The surface this nanobody covers on an oxalate-binding protein from Eubacteriales is a patch of β-strands and neighbouring loops, where charged side chains lie among hydrophobic ones. No binding has been measured here; every structure and effect described comes from a model that predicts structures.

The target's sequence is: MPIFKEKNTMVAENRFGGNGSVVTTHVLDEELYNGQIKLYSMTTLKPGCSIGFHKHEGNTETYFILTGKGEYNDNGTITEVSANDSTFTADGESHGLANIGTEDLVFMALIVNNPK

The starting nanobody is: QVQLVESGGGLVQAGGSLRLSCAASGYTLSKANVGWYRQAPGKERELVAGIDLFIGSTYYADSVKGRFTISRDNAKNTVYLQMNSLKPEDTAVYYCAAQVDLKTPEYYWGQGTQVTVSS

Co-folded model of the target and the binder:
Amino acid sequence: MPIFKEKNTMVAENRFGGNGSVVTTHVLDEELYNGQIKLYSMTTLKPGCSIGFHKHEGNTETYFILTGKGEYNDNGTITEVSANDSTFTADGESHGLANIGTEDLVFMALIVNNPK
Amino acid sequence: QVQLVESGGGLVQAGGSLRLSCAASGYTLSKANVGWYRQAPGKERELVAGIDLFIGSTYYADSVKGRFTISRDNAKNTVYLQMNSLKPEDTAVYYCAAQVDLKTPEYYWGQGTQVTVSS
Repeated sequence: MPIFKEKNTMVAENRFGGNGSVVTTHVLDEELYNGQIKLYSMTTLKPGCSIGFHKHEGNTETYFILTGKGEYNDNGTITEVSANDSTFTADGESHGLANIGTEDLVFMALIVNNPK
Repeated sequence: QVQLVESGGGLVQAGGSLRLSCAASGYTLSKANVGWYRQAPGKERELVAGIDLFIGSTYYADSVKGRFTISRDNAKNTVYLQMNSLKPEDTAVYYCAAQVDLKTPEYYWGQGTQVTVSS
């Protein structure tokens, strides 16, 4: 019965040239991605931390914000995101996300590979 | 024990090129987040370029975009930094860094290689 209580958590520093740490918790065992999902995670940015601006090639990405406030860079256009906002980055597009608030910015991230 | 050994630094005239190498032992670099950092005298160490382990894409500090290229040769367990169109402000000690335990923000560092760009 696949209920995952223990999860794989990773920490990356300066991810894509951003500031501080990005804490990524896979919400499924990676072998279950079945070549279709590249990442399905709950991701945390502490205040002042960021995911640097980067391009997606061969895949798309969605964030869904659970808590906190962020500065979202959508292909060079800066906007603010907060709880219940969703983002979508298409194949060939770029984005980044910074925690500009005083509380943790927590969001779900889903990267889906293009069809083969 | 993970060891990183940089080479390829030296003195070069502005506009010139250098290729830095970082040979790893004790760990397979294709399983690590890897990058190049530099520290100029009196300044904080800064990220120059990296390869994201998970997505596989490369990324660069704004100050070096279009001039520097990071790459990896998995057969040689080696990471490179090709530096073109060098400027005096690129003068620094360049460090290779690798995160091998993805559960911690701790990195292994090489000893560094000096790059000096004369005007």

Numbering runs sequentially along each chain, without an antibody numbering scheme. At the outset, the binder's CDR2 loop meets target R15, F16, G17, H26, K38 and L39, while CDR3 lies along target M10, V11 and E13. Framework residue Y37 hydrogen-bonds to target N14. All edits are to the binder, and each candidate is built from the best design so far and compared with it.

The first candidate combines D52→W in CDR2 with L102→D in CDR3, and computed binding goes down sharply. Binder D52 forms a salt bridge with target R15 and rests against F16, while binder L102 touches target M10 and shares a backbone hydrogen bond with V11. The edits remove one charge from its partner and put another beside a hydrophobic methionine. Either could explain why the model cannot place this variant reliably.

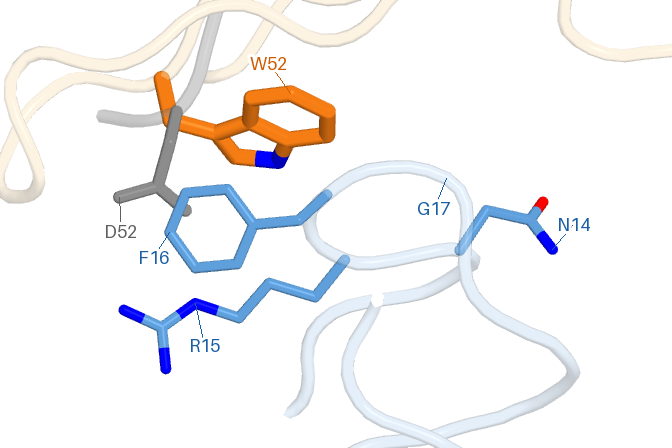
D52→W is overlaid on the earlier pose near target R15 and F16, with the old side chain gray, the new one orange and target residues blue. The close-ups each come from a single predicted structure, whose polar contacts are dashed; the description keeps to bonds found in a majority of the models.

With F54→L and Y59→F, both in CDR2, computed binding goes up. At binder position 54, phenylalanine contacts target H26, K38 and L39; leucine keeps L39 and trades the others for R15 and T24. Binder position 59 loses its hydroxyl but still lies against target F16 and G17. The smaller, flexible leucine may fit better, though the two effects cannot be separated. Both edits are carried forward.

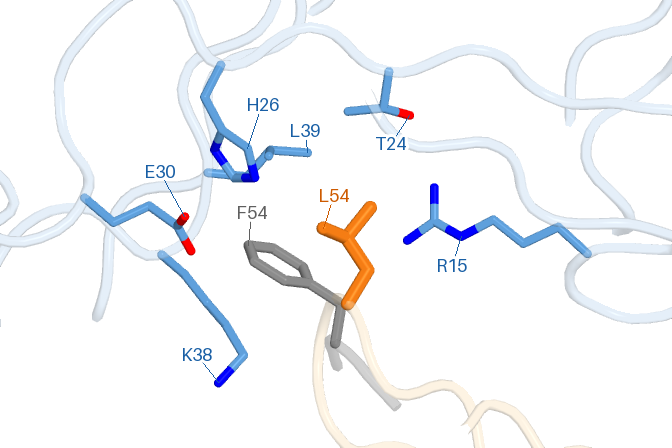
F54→L is shown among target R15, T24, H26, K38 and L39.

Pairing L102→Y with Y107→K in CDR3 sends computed binding far down. Binder Y107 ordinarily lies against target E13, and a lysine might seem a natural partner for that glutamate. Yet the complex no longer has a dependable arrangement, perhaps because the ring's broad surface is missing or because tyrosine fits poorly beside target M10.

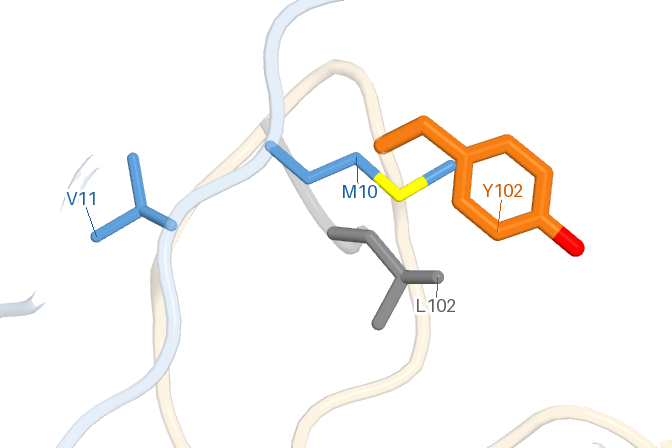
L102→Y is superimposed on the earlier pose beside target M10 and V11.

D52→F with L54→A also brings a large drop in computed binding, and the placement becomes uncertain. Phenylalanine cannot form a salt bridge with target R15, and alanine probably falls short of target T24 and L39.

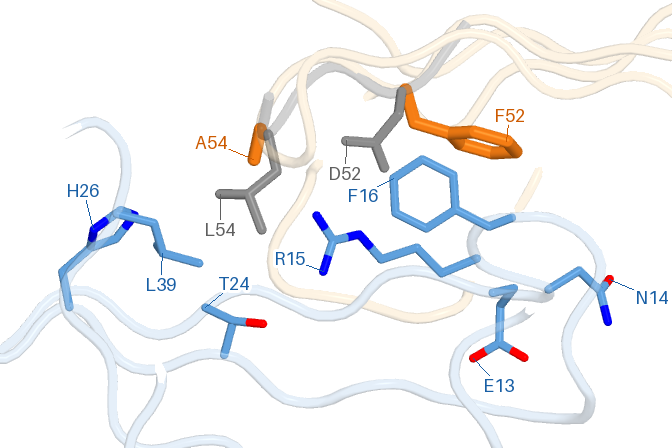
L54→A and D52→F are overlaid on the earlier pose near target R15, F16, T24 and L39.

For I55→L in CDR2 and L102→Y, computed binding stays about level. Leucine touches target F16 and K38 as isoleucine does, although a backbone hydrogen bond to K38 is no longer seen. Tyrosine preserves the contact with target M10 and the bond to V11, which needs only main-chain atoms. Position 102 can therefore hold a ring in this setting, but neither edit is adopted.

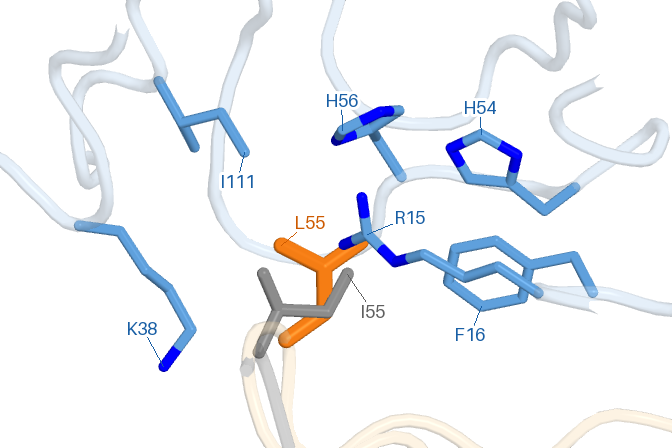
I55→L appears with target F16, K38 and I111.

When L102→Y comes with Y107→Q, computed binding goes down steeply, and no trustworthy pose emerges. Since the preceding candidate accommodates Y102, suspicion falls on position 107. Neither lysine nor glutamine offers target E13 the flat face of a tyrosine.

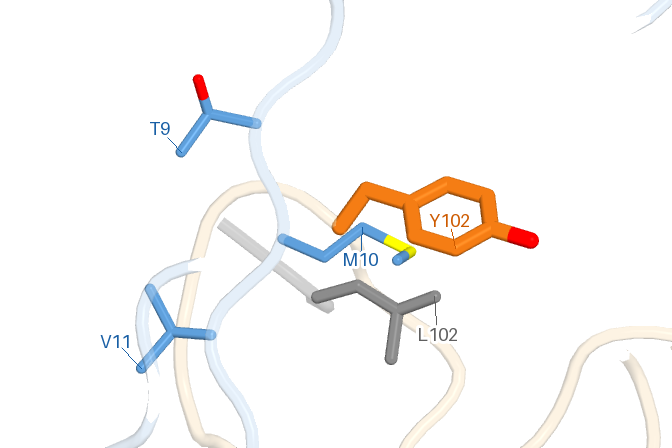
L102→Y is drawn beside target T9, M10 and V11.

Computed binding falls heavily with D52→R and L54→P, leaving the binder without a clear position. Arginine puts a positive charge opposite target R15, where repulsion is likely. Proline removes leucine's reach toward target T24 and L39 and may also distort CDR2.

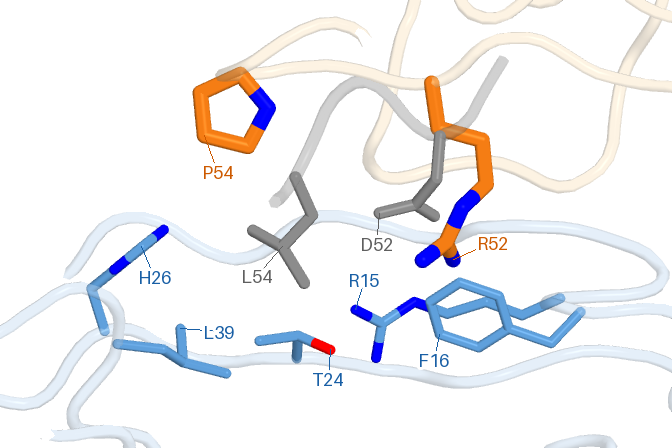
D52→R and L54→P are laid onto the earlier pose near target R15, F16, T24 and L39.

G56→D and S57→L, neighbours in CDR2, make computed binding go up. The glycine has no consistent partner, whereas aspartate forms a salt bridge with target K38. The serine only grazes target F16, whereas leucine packs against it. Binder I55 also gains target L39 and I111, though its backbone bond to K38 disappears, as does the bond from binder Y37 to target N14. The new charge pair and hydrophobic contacts plausibly outweigh those losses, and this candidate becomes the best design so far.

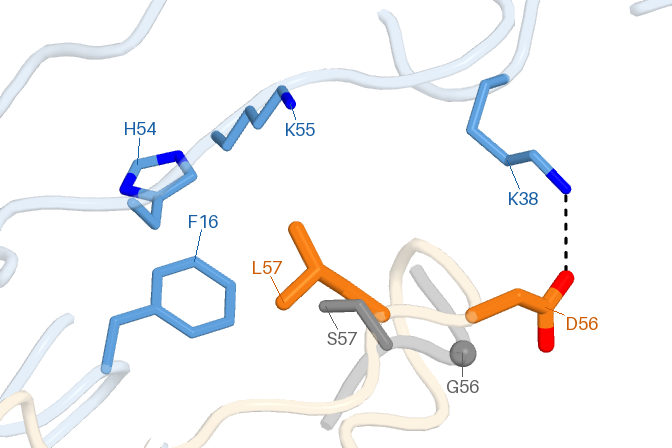
S57→L and G56→D are shown with target F16 and K38.

A candidate carrying D52→G and L54→Y lowers computed binding greatly and cannot be positioned with confidence. Glycine leaves no side chain for target R15 or F16. Tyrosine, meanwhile, brings a large ring to the spot where binder L54 now touches target T24 and L39.

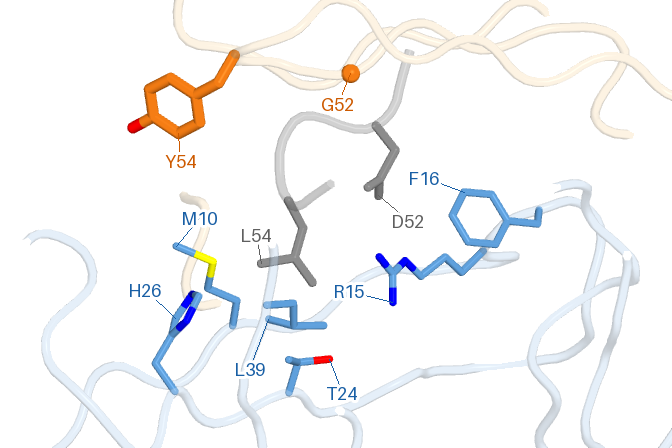
L54→Y and D52→G are superimposed on the earlier pose near target R15, F16, T24 and L39.

With D52→Y and L54→W, computed binding again goes far down, and the docking is unresolved. The salt bridge to target R15 is impossible, and two bulky rings so close together may crowd the loop.

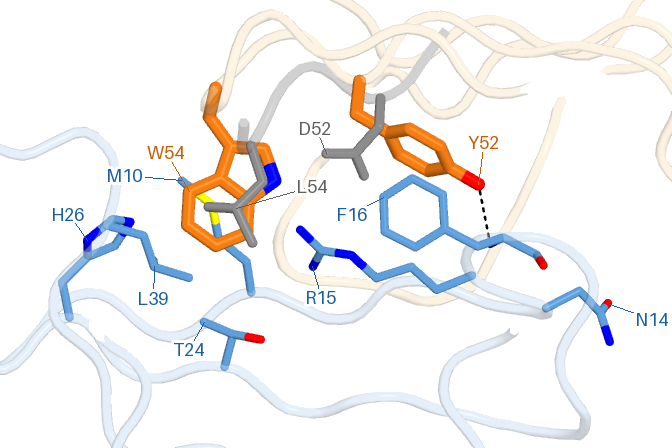
L54→W and D52→Y appear among target R15, F16, T24 and L39.

L53→A and I55→V, both in CDR2, leave computed binding essentially unchanged. Binder position 53 has no regular target contact with either side chain, and valine keeps all of isoleucine's partners: target F16, K38, L39 and I111. Binder D52, D56 and L57 add contacts with target R15, K38 and H56, respectively, without evident benefit. A slightly smaller hydrophobic residue seems sufficient at 55, but the best design so far stands.

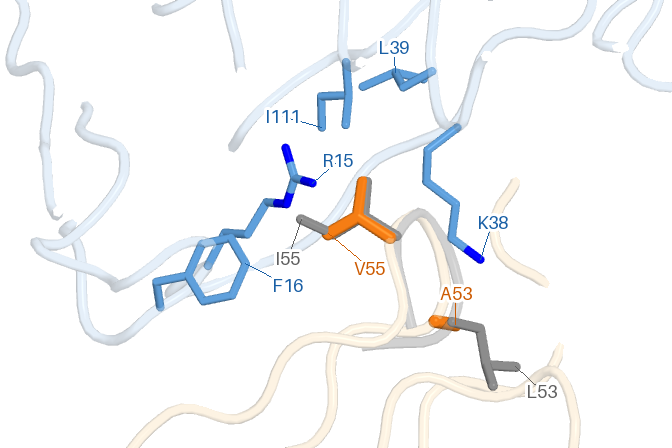
I55→V and L53→A are drawn with target F16, K38, L39 and I111.

The pair D52→N and L54→F takes computed binding down by a wide margin, with no reliable pose. Asparagine resembles aspartate in shape but lacks its charge, which suggests that the attraction to target R15 matters. The returning phenylalanine may share the responsibility.

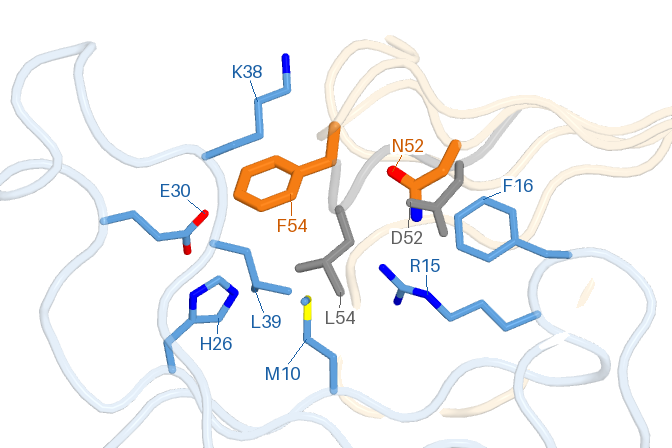
L54→F and D52→N are shown near target R15, F16, H26 and L39.

Combining L54→F with L102→Y drives computed binding sharply down too. The placement is uncertain even though binder D52 is intact and each ring has appeared in a docked design. The contacts do not explain this; tolerance of a residue apparently depends on what surrounds it.

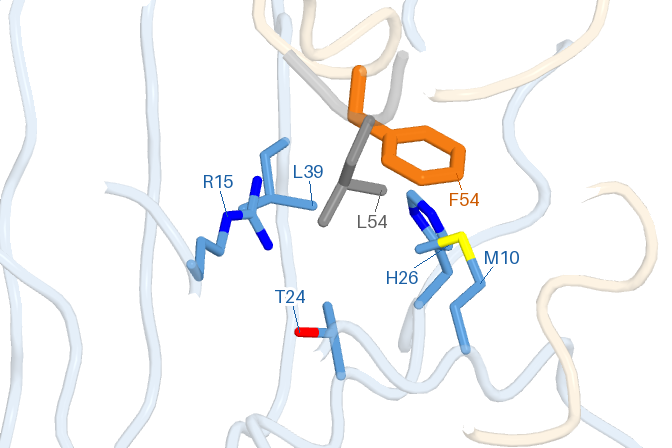
L54→F appears among target M10, R15, T24, H26 and L39.

After D56→V and L57→F, computed binding is much lower. The binder still docks, and phenylalanine touches target F16 as leucine does. Valine, however, has no lasting contact in place of the salt bridge to target K38, and binder I55 loses target I111. The missing charge pair is a likely cause, though the larger ring may also displace the loop.

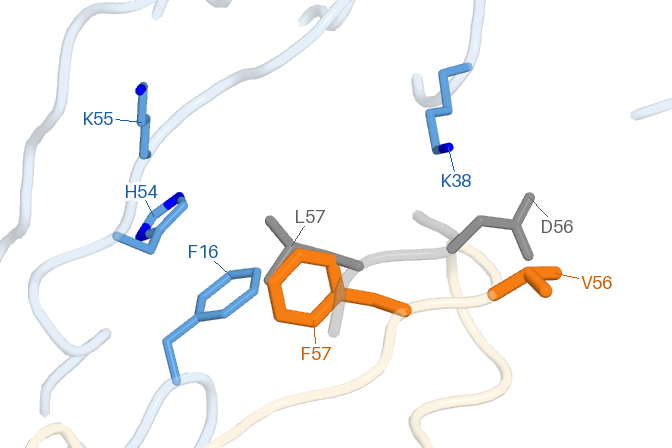
L57→F and D56→V are drawn with target F16 and K38.

Computed binding goes down markedly for I55→D together with K103→Q in CDR3, and the model finds no convincing arrangement. Binder K103 only brushes the target from N8 to V11, while binder I55 nestles among target F16, K38, L39 and I111. Even with a lysine nearby, a carboxylate in this mostly hydrophobic setting is the more probable problem.

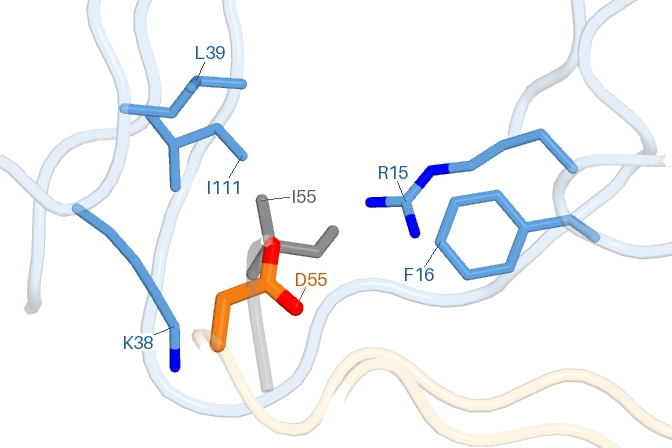
I55→D is shown among target F16, K38, L39 and I111.

L54→Y with D56→E produces a large fall in computed binding. Glutamate keeps the salt bridge to target K38. Tyrosine retains target L39, gives up T24, touches M10 and H26, and hydrogen-bonds to H26. These contacts look reasonable and do not account for the result, so an added hydrogen bond is no guarantee of improvement.

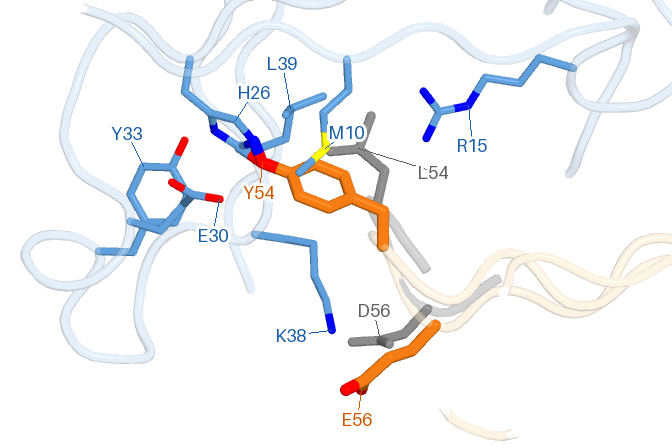
L54→Y and D56→E appear with target M10, H26, K38 and L39.

With D52→E and the CDR3 edit P105→L, computed binding drops a long way, and the pose is left in doubt. Glutamate keeps the negative charge, but its extra methylene may misalign it with target R15. Replacing the proline, which rests against target E13, could also loosen CDR3.

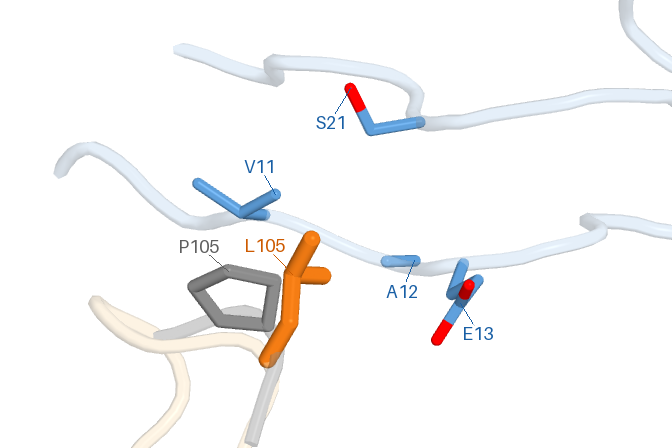
P105→L is drawn beside target V11, A12 and E13.

L54→N and K103→N send computed binding steeply down. Asparagine 54 leaves target T24 and L39, touches M10, and hydrogen-bonds to the backbone of V11 and, through its own backbone, to H26. Asparagine 103 remains peripheral, skimming target T9 and V11. Elsewhere, binder D52 loses target F16, binder D56 loses its salt bridge to target K38, and binder Y107 loses a hydrogen bond to the backbone of target E13. The new polar contacts seem to come at the price of shifting both loops.

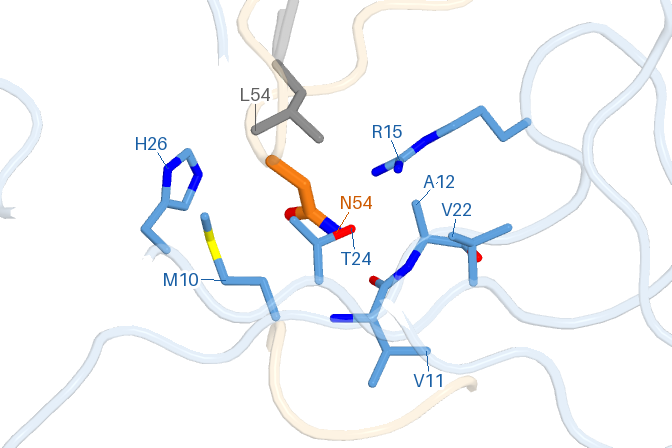
L54→N is shown among target M10, V11, T24 and H26.

The best design overall carries F54→L, G56→D, S57→L and Y59→F, all in CDR2. Its computed binding is far above that of the start, and the predicted interface is moderately confident.

Its sequence is: QVQLVESGGGLVQAGGSLRLSCAASGYTLSKANVGWYRQAPGKERELVAGIDLLIDLTFYADSVKGRFTISRDNAKNTVYLQMNSLKPEDTAVYYCAAQVDLKTPEYYWGQGTQVTVSS

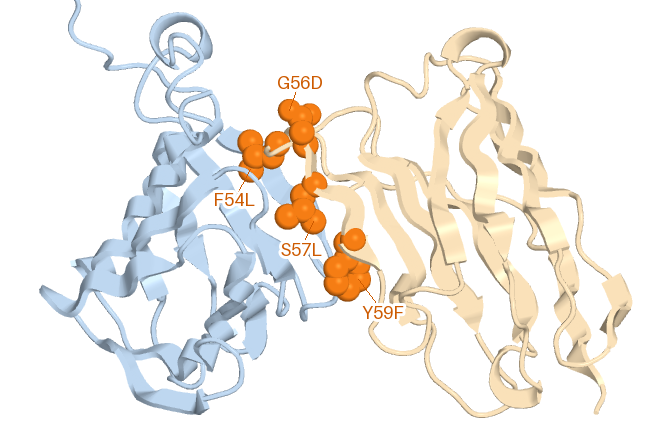
The whole final complex shows the target in pale blue, the binder in pale orange and the side chains that differ from the start as orange spheres.

For this target, the predictions favor a CDR2 that sets hydrophobic side chains between two salt bridges, binder D52 to target R15 and binder D56 to target K38. Position 54 does best with leucine against target T24 and L39. Position 55 suits a branched aliphatic residue near target F16, L39 and I111, while binder L57 and F59 cover more of F16. In CDR3, the favored arrangement keeps Q99 and L102 hydrogen-bonded to the backbone of target V11, L102 against target M10, and P105 and Y107 against target E13.

The predictions argue against replacing D52, even with asparagine or glutamate, and against rings, very small residues or polar ones at 54. They also discourage a charge at 55, removal of the acid at 56, and loss of the ring at 107. Because every edit comes in a pair, these preferences are inferences, strongest where several candidates agree.